# Side-chain swaps in a minibinder against a Dictyobacter LTD domain-containing protein

The target is an LTD domain-containing protein from Dictyobacter.

Target sequence: MAADTHKQDTFLTIHNSGSTNFPGYTITINDAGSGTLVYEECRYAPERPQCQKEDKTFPLQTFQLSPIRQLLSQIGSIQNIPGHSCIKSISMGSTTNMFYQGQKSGDISCINSSDPPLYQNLKKEVDALIAQATRSS

Starting binder sequence: NDEEEFEEMLEELQQGDPEALVKFLEKVEANPGMSIALVGNRLVIRMEDGEFVLVLDEEEKEIVQEFFKSR

The predicted pose of the binder on its target:
């Protein structure tokens, strides 16, 4: 049983809190590059188009994990990265957290040009994974 | 196509930085297939396929009101 699930084991989870105008979501990516996207209900006016997005399942090798694996290996611990907050619109902005190897990051959307290049690269790779999962086409 | 373009506009808006709303409004204004109205605390974007509604806080509402005055 455990051997059958090795490639189905969770590699990375990305959670977005959502906002007044956009649903939150959870992206789960498995070691073999498969995964899921699950949307939360909107807090307000759920009939709006952005609140009716469908959950997705992604087949094996959908996500290209080599770049982010390399970054995570170099970082070691993602606990609380980046270690600071940032100002966001209450109605539009959201928090984004990673879960990796039992650790939880801070809000990676707050990584900026003052943070180490390694963190900036991590944000870039996470943003790319999010875009791949959430885009309609 | 307009649907993909609008999704990209929404993704940029979700960054939540101070200038994101103004840039969004500018992009809607530049697109002849879209129109925009402020109704109470709601920003309504109308397209041929339907309408999209954003709920604004007080600061965002003021930004939209100022945008309309400058046009």

All structures and binding effects described here are computed predictions, not measurements.

## Phe52Gln

Q: What happens when Phe52, on the binder's third strand, becomes glutamine?

A: The candidate ranks far lower than the starting design, which remains the incumbent. Phe52 rests against target Gln50, whereas the variant cannot be placed reliably on the target. A flexible amide may be a poor substitute for the ring's nonpolar surface.

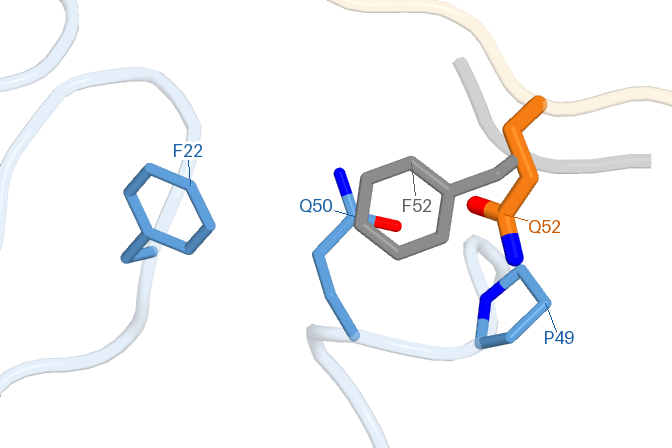
Phe52Gln, with the old side chain gray, the new one orange, and target Phe22, Pro49 and Gln50 blue. The close-ups each come from a single predicted structure, whose polar contacts are dashed; the description keeps to bonds found in a majority of the models.

## Glu7Leu

Q: How does leucine fare in place of Glu7 on the binder's first helix?

A: It is predicted to impair binding severely. Glu7 hydrogen-bonds to the backbone and side chain of target Ser136. Leucine's side chain cannot do so, which may explain why no dependable binding mode emerges.

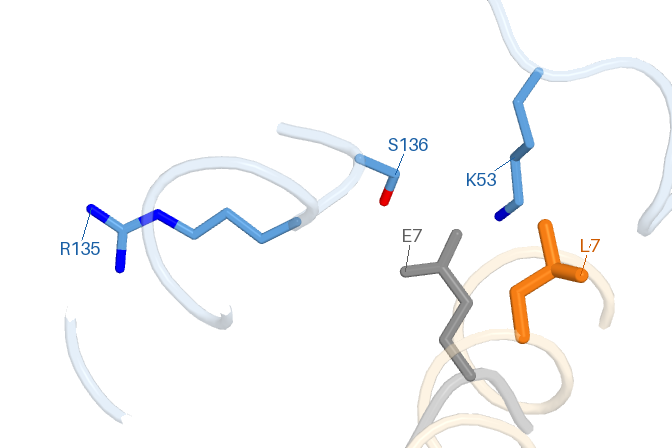
Glu7Leu beside target Lys53, Arg135 and Ser136.

## Leu54Glu

Q: What follows from putting glutamate at Leu54 on the binder's third strand?

A: This candidate ranks far lower, and its position on the target is uncertain. Leu54 nestles against target Asn21, Phe22 and Met92. Stripping water from a carboxylate to fit it among these largely nonpolar neighbours is probably costly.

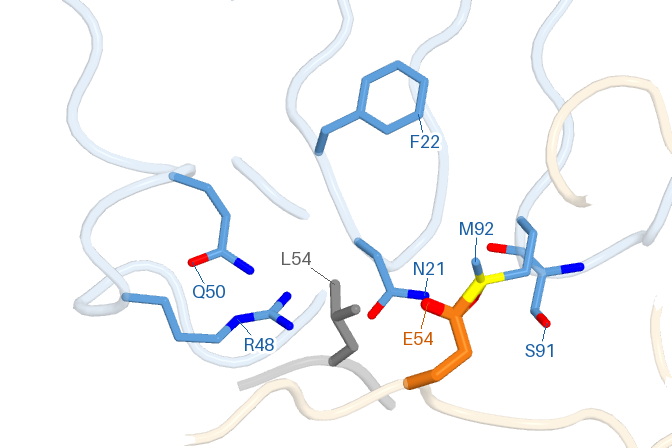
Leu54Glu among target Asn21, Phe22, Arg48 and Met92.

## Leu13Trp + Asp57Glu + Glu60Tyr

Q: How does the binder respond to Leu13Trp in its first helix, Asp57Glu in a loop and Glu60Tyr in its third helix?

A: The trio is predicted to impair binding greatly. In the incumbent, Leu13 meets target Met92, Asp57 grazes target Ile90 and Ser91, and Glu60 hydrogen-bonds to target Ser89 and Ser91. The new aromatics might crowd this target loop, but there is no trustworthy complex to inspect, and no single swap can be blamed.

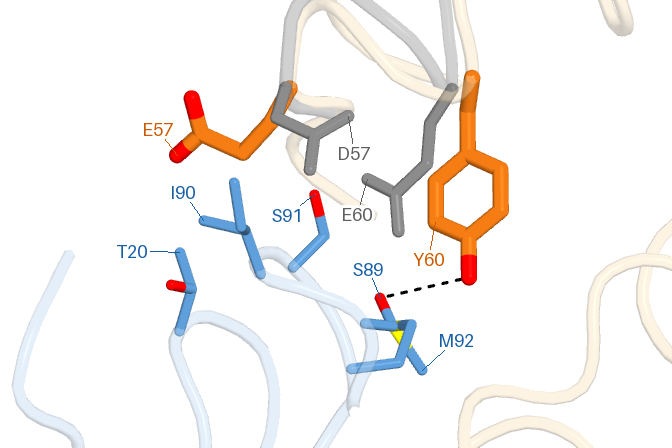
Glu60Tyr and Asp57Glu near target Ser89, Ile90, Ser91 and Met92.

## Leu10Ile + Leu13Phe + Gln14Phe

Q: Where does a candidate with Leu10Ile + Leu13Phe + Gln14Phe, all on the first helix, rank?

A: Far lower than the incumbent. Binder Leu10 and Gln14 originally lie against target Phe22, and binder Leu13 against target Met92; the new contacts cannot be assigned with confidence. All the replacements are hydrophobic, which suggests that this patch is sensitive to shape as well as polarity.

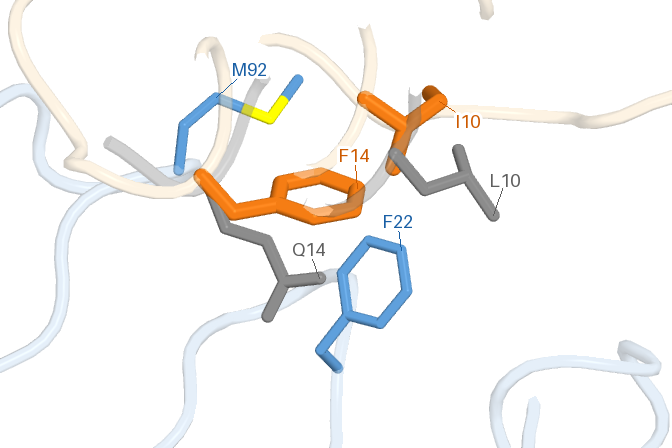
Gln14Phe and Leu10Ile with target Phe22 and Met92.

## Glu60His

Q: What is the effect of histidine at Glu60 on the binder's third helix?

A: The design ranks far lower. His60 keeps a hydrogen bond to target Ser89 and leans on that residue and Met92, but loses glutamate's bond to target Ser91. Elsewhere, binder Asp57 gains bonds to the target backbone at Ile90 and Ser91, while binder Val53 loses its packing with target Arg48. A carboxylate bridging the serines seems to be worth more than the added contacts.

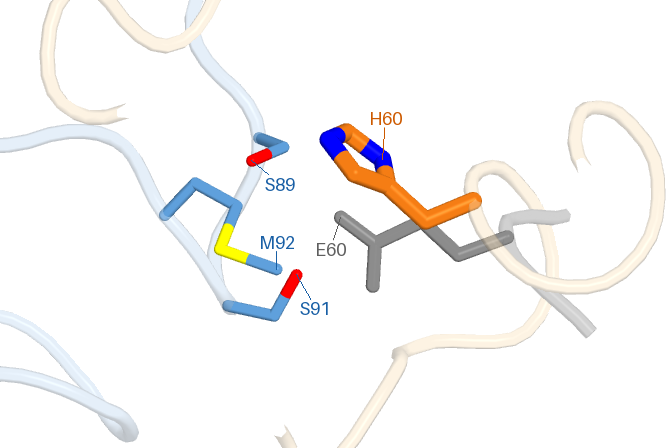
Glu60His next to target Ser89, Ser91 and Met92.

## Leu54His

Q: How does histidine compare with leucine at binder position 54?

A: Leu54His is predicted to impair binding sharply. Leucine's fit against target Asn21, Phe22 and Met92 gives way to an unresolved arrangement. Histidine is usually neutral, so polarity, even without glutamate's charge, may be enough to upset this site.

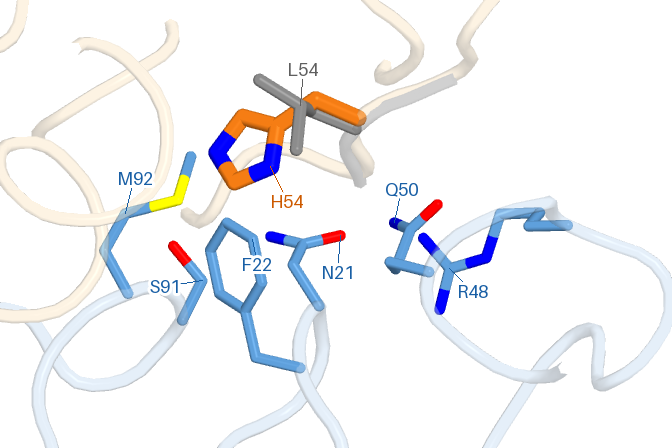
Leu54His, overlaid on the incumbent's pose, with target Asn21, Phe22 and Met92.

## Gly16Thr + Arg42Met + Glu60Gln

Q: What comes of combining Gly16Thr in a binder loop, Arg42Met on the second strand and Glu60Gln on the third helix?

A: The combination ranks far lower and yields no convincing complex. In the incumbent, Gly16 bonds backbone to backbone with target Ser89, Arg42 hydrogen-bonds to target Tyr44, and Glu60 to target Ser89 and Ser91. Threonine restricts the backbone, methionine lacks arginine's donors and glutamine removes a charge; any of these could be responsible.

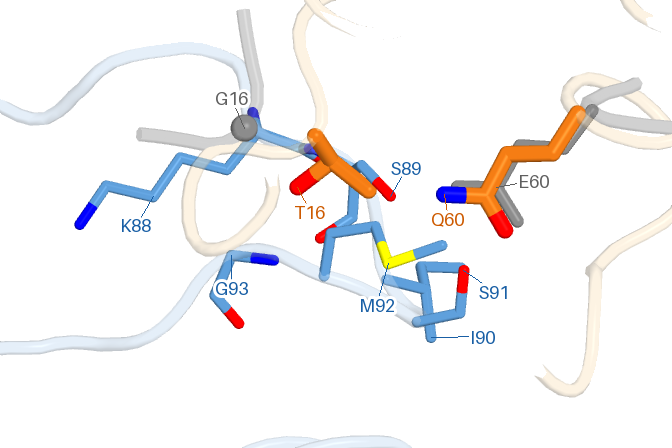
Gly16Thr and Glu60Gln, superimposed on the incumbent's pose, beside target Lys88 through Gly93.

## Glu11Phe + Gly50Arg + Val55Phe

Q: What comes of combining Glu11Phe on the binder's first helix with Gly50Arg and Val55Phe on its third strand?

A: The candidate ranks higher and becomes the incumbent, carrying all three swaps forward. Glu11 and Gly50 have no stable partners, whereas Phe11 reaches target Ile130 and Arg50 brushes target Pro49. Like valine, Phe55 touches target Thr20 and makes a backbone hydrogen bond to target Asn21, but it trades target Tyr44 for Ala45 and Arg48. Binder Phe52 loses its contact with target Gln50. Added nonpolar packing plausibly explains the gain, though no swap can be credited alone.

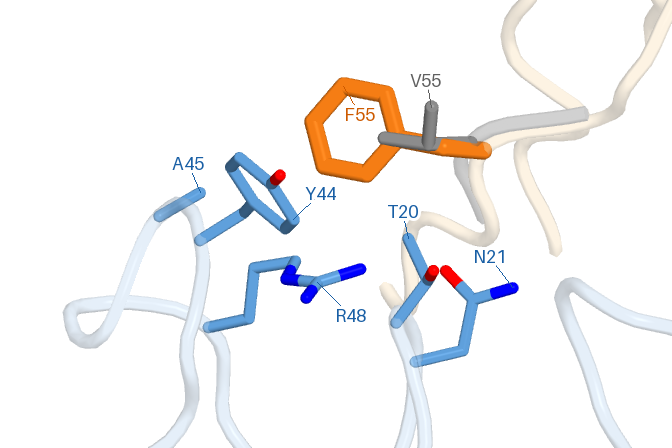
Val55Phe amid target Thr20, Asn21, Tyr44, Ala45 and Arg48.

## Leu10Glu + Leu54Ser + Glu60Asn

Q: How does the new incumbent take Leu10Glu + Leu54Ser + Glu60Asn, spread across its first helix, third strand and third helix?

A: These swaps are predicted to impair binding heavily, leaving the binder's placement in doubt. Beforehand, Leu10 contacts target Phe22, Leu54 contacts target Asn21 and Met92, and Glu60 bonds to target Ser89 and Ser91. Losing the leucines probably removes useful nonpolar surface, and asparagine may be too short to span the serines.

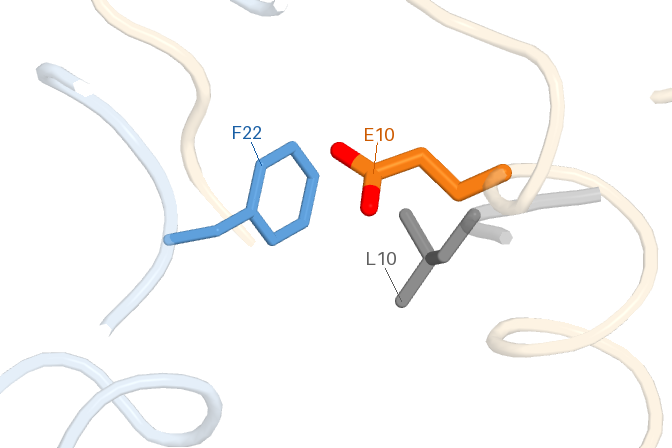
Leu10Glu, laid over the incumbent's pose, next to target Phe22.

## Phe55His

Q: What if the ring at binder position 55 is histidine instead of phenylalanine?

A: The candidate ranks far lower. The backbone bond to target Asn21 and the contact with target Arg48 survive, but His55 touches target Tyr44 in place of Thr20 and Ala45. Since both valine and phenylalanine reach Thr20, a nonpolar side chain against that residue may be what matters.

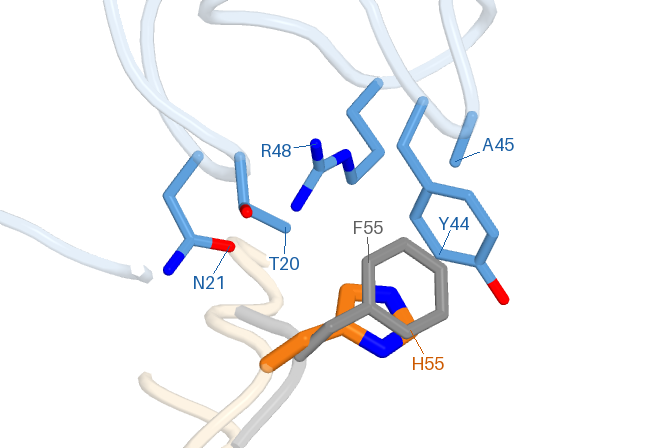
Phe55His with target Thr20, Asn21, Tyr44, Ala45 and Arg48.

## Leu13Ala

Q: What does alanine do at Leu13 on the binder's first helix?

A: It is predicted to impair binding substantially. Leucine sits against target Met92, which alanine hardly reaches. Binder Glu60 picks up contact with target Ser89 and a bond to the Met92 backbone, but these apparently cannot replace hydrophobic packing against the methionine.

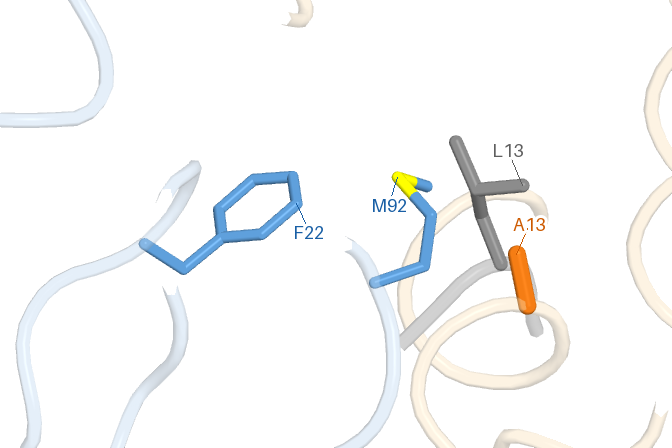
Leu13Ala facing target Phe22 and Met92.

## Val53Pro

Q: What does proline do at Val53 on the binder's third strand?

A: It is predicted to improve binding, and Pro53 joins the incumbent. Valine's backbone hydrogen bonds to target Arg48 and Gln50 persist, and proline adds packing against Arg48. Proline often disrupts strands because it has no backbone NH, but its carbonyl can still accept hydrogen bonds. Its ring may also hold the backbone in a suitable shape.

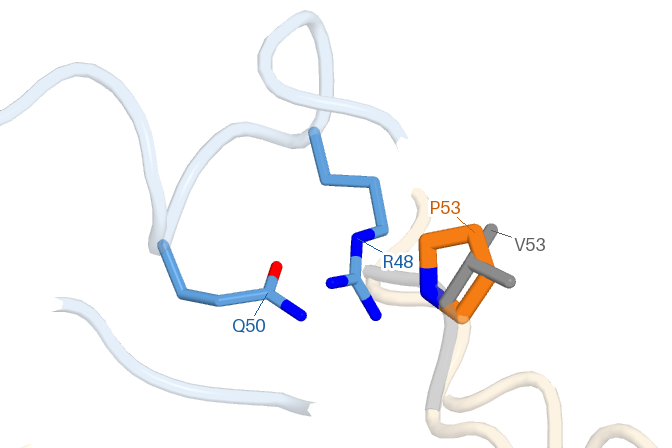
Val53Pro alongside target Arg48 and Gln50.

## Leu54Phe

Q: How does phenylalanine compare with leucine at binder position 54?

A: The two rank about level, so the incumbent keeps Leu54. Leucine here contacts target Asn21 and Met92, and phenylalanine extends to target Phe22 and Gln50 as well, with no evident benefit. Taken with the glutamate and histidine results, this suggests that the site needs hydrophobicity and allows some latitude in size.

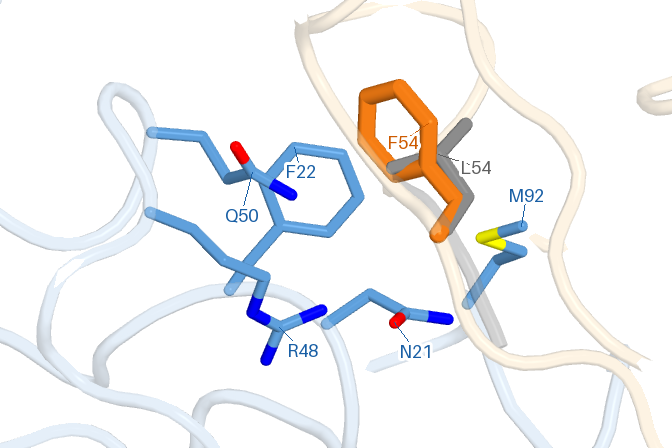
Leu54Phe among target Asn21, Phe22, Gln50 and Met92.

## Glu7Met

Q: Where does the binder rank with methionine replacing Glu7 on its first helix?

A: Far lower. Glu7 both hydrogen-bonds to and rests against target Ser136, whereas Met7 only skims target Lys53. Binder Phe11 also loses contact with target Asp127. As with leucine at position 7, the likely cause is the loss of the hydrogen bonds.

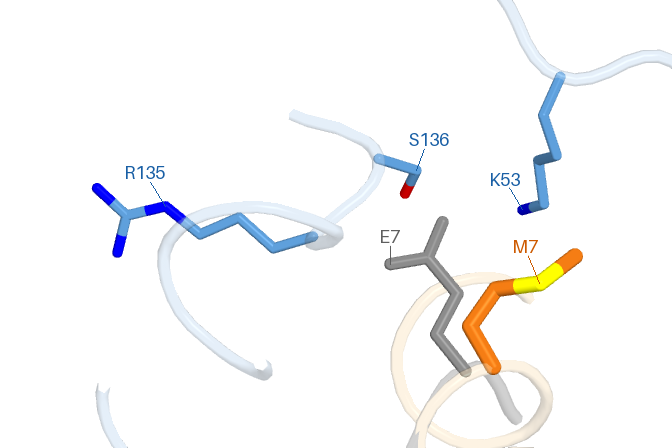
Glu7Met near target Lys53, Arg135 and Ser136.

## Arg50Lys + Phe52Val + Asp57Glu

Q: What is the joint effect of Arg50Lys and Phe52Val on the binder's third strand and Asp57Glu in the following loop?

A: The candidate ranks lower and is set aside. Binder position 50 still grazes target Pro49, and position 52 still lies against it. Glu57 retains the backbone bond to target Ser91 and adds contact with target Ile90. These contacts do not explain the drop.

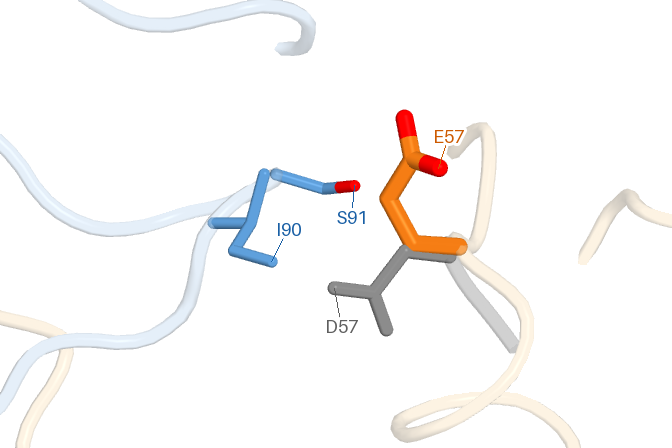
Asp57Glu beside target Ile90 and Ser91.

## Phe11Leu

Q: What happens when Phe11, on the binder's first helix, becomes leucine?

A: This candidate ranks higher and takes over as incumbent. Phe11 lies against target Asp127 and Ile130, while Leu11 settles against Ala131 on the same target helix. Binder Gln15 gains a hydrogen bond to target Lys123, and binder Leu54 regains target Phe22, although binder Asp57 and Glu60 give up some interactions with target Ser91. The smaller hydrophobic side chain may let the helix seat more comfortably.

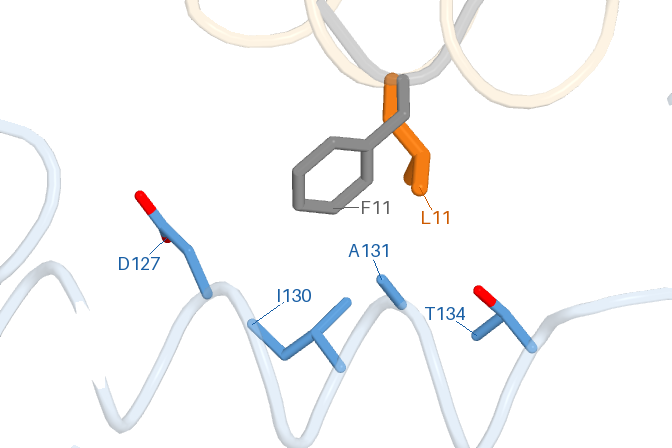
Phe11Leu with target Asp127, Ile130, Ala131 and Thr134.

## Leu13Gln

Q: How does glutamine fare in place of Leu13 on the binder's first helix?

A: It is predicted to impair binding greatly. Leu13 now contacts target Phe22 and Met92, whereas glutamine makes only glancing contact with Met92. Binder Glu7 gains a salt bridge to target Lys53 but loses part of its hold on target Ser136. Binder Leu11 leaves target Ala131, and binder Asp57 picks up target Ile90 and Ser91. Like alanine, glutamine probably offers too little nonpolar surface here.

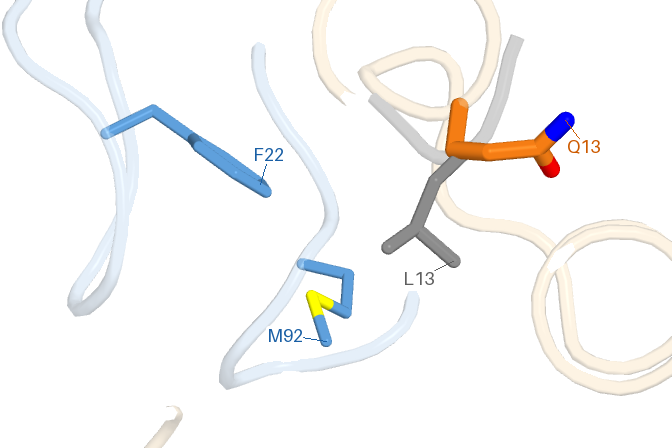
Leu13Gln facing target Phe22 and Met92.

## Glu11Leu + Gly50Arg + Val53Pro + Val55Phe

The best design overall carries these four swaps. It ranks far higher than the starting design, and its interface is predicted with confidence.

Final binder sequence: NDEEEFEEMLLELQQGDPEALVKFLEKVEANPGMSIALVGNRLVIRMEDREFPLFLDEEEKEIVQEFFKSR

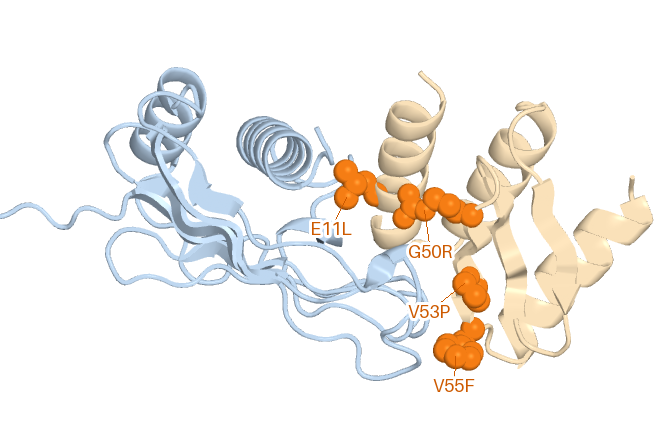
The whole final complex, with the target pale blue, the binder pale orange and the side chains that differ from the start as orange spheres.

## What this target wants from a binder

The predictions favor a hydrophobic centre over target Phe22 and Met92, supplied by binder Leu10, Leu13 and Leu54, with Gln14 alongside. Position 13 does best with leucine among the residues tried, while position 54 accepts leucine or phenylalanine. Nearby, leucine against target Ala131 is preferred to phenylalanine at binder position 11, and comes with a bond from binder Gln15 to target Lys123.

Along the binder's third strand, the models favor nonpolar rings: Phe52 against target Pro49 and Gln50, Pro53 against target Arg48, and Phe55 against target Thr20, Ala45 and Arg48. Backbone hydrogen bonds link binder Pro53 to target Arg48 and Gln50, binder Phe55 to target Asn21, and the binder's loop residue Gly16 to target Ser89. Glutamate is the favored partner for the target's serines, with binder Glu7 holding Ser136 and binder Glu60 bridging Ser89 and Ser91.

The predictions argue against polar side chains at binder positions 13, 52, 54 and 55, alanine at 13, hydrophobic replacements for Glu7, and histidine at 60. Extra contacts alone do not ensure better predicted binding, particularly when they come at the expense of the nonpolar centre or the glutamate hydrogen bonds.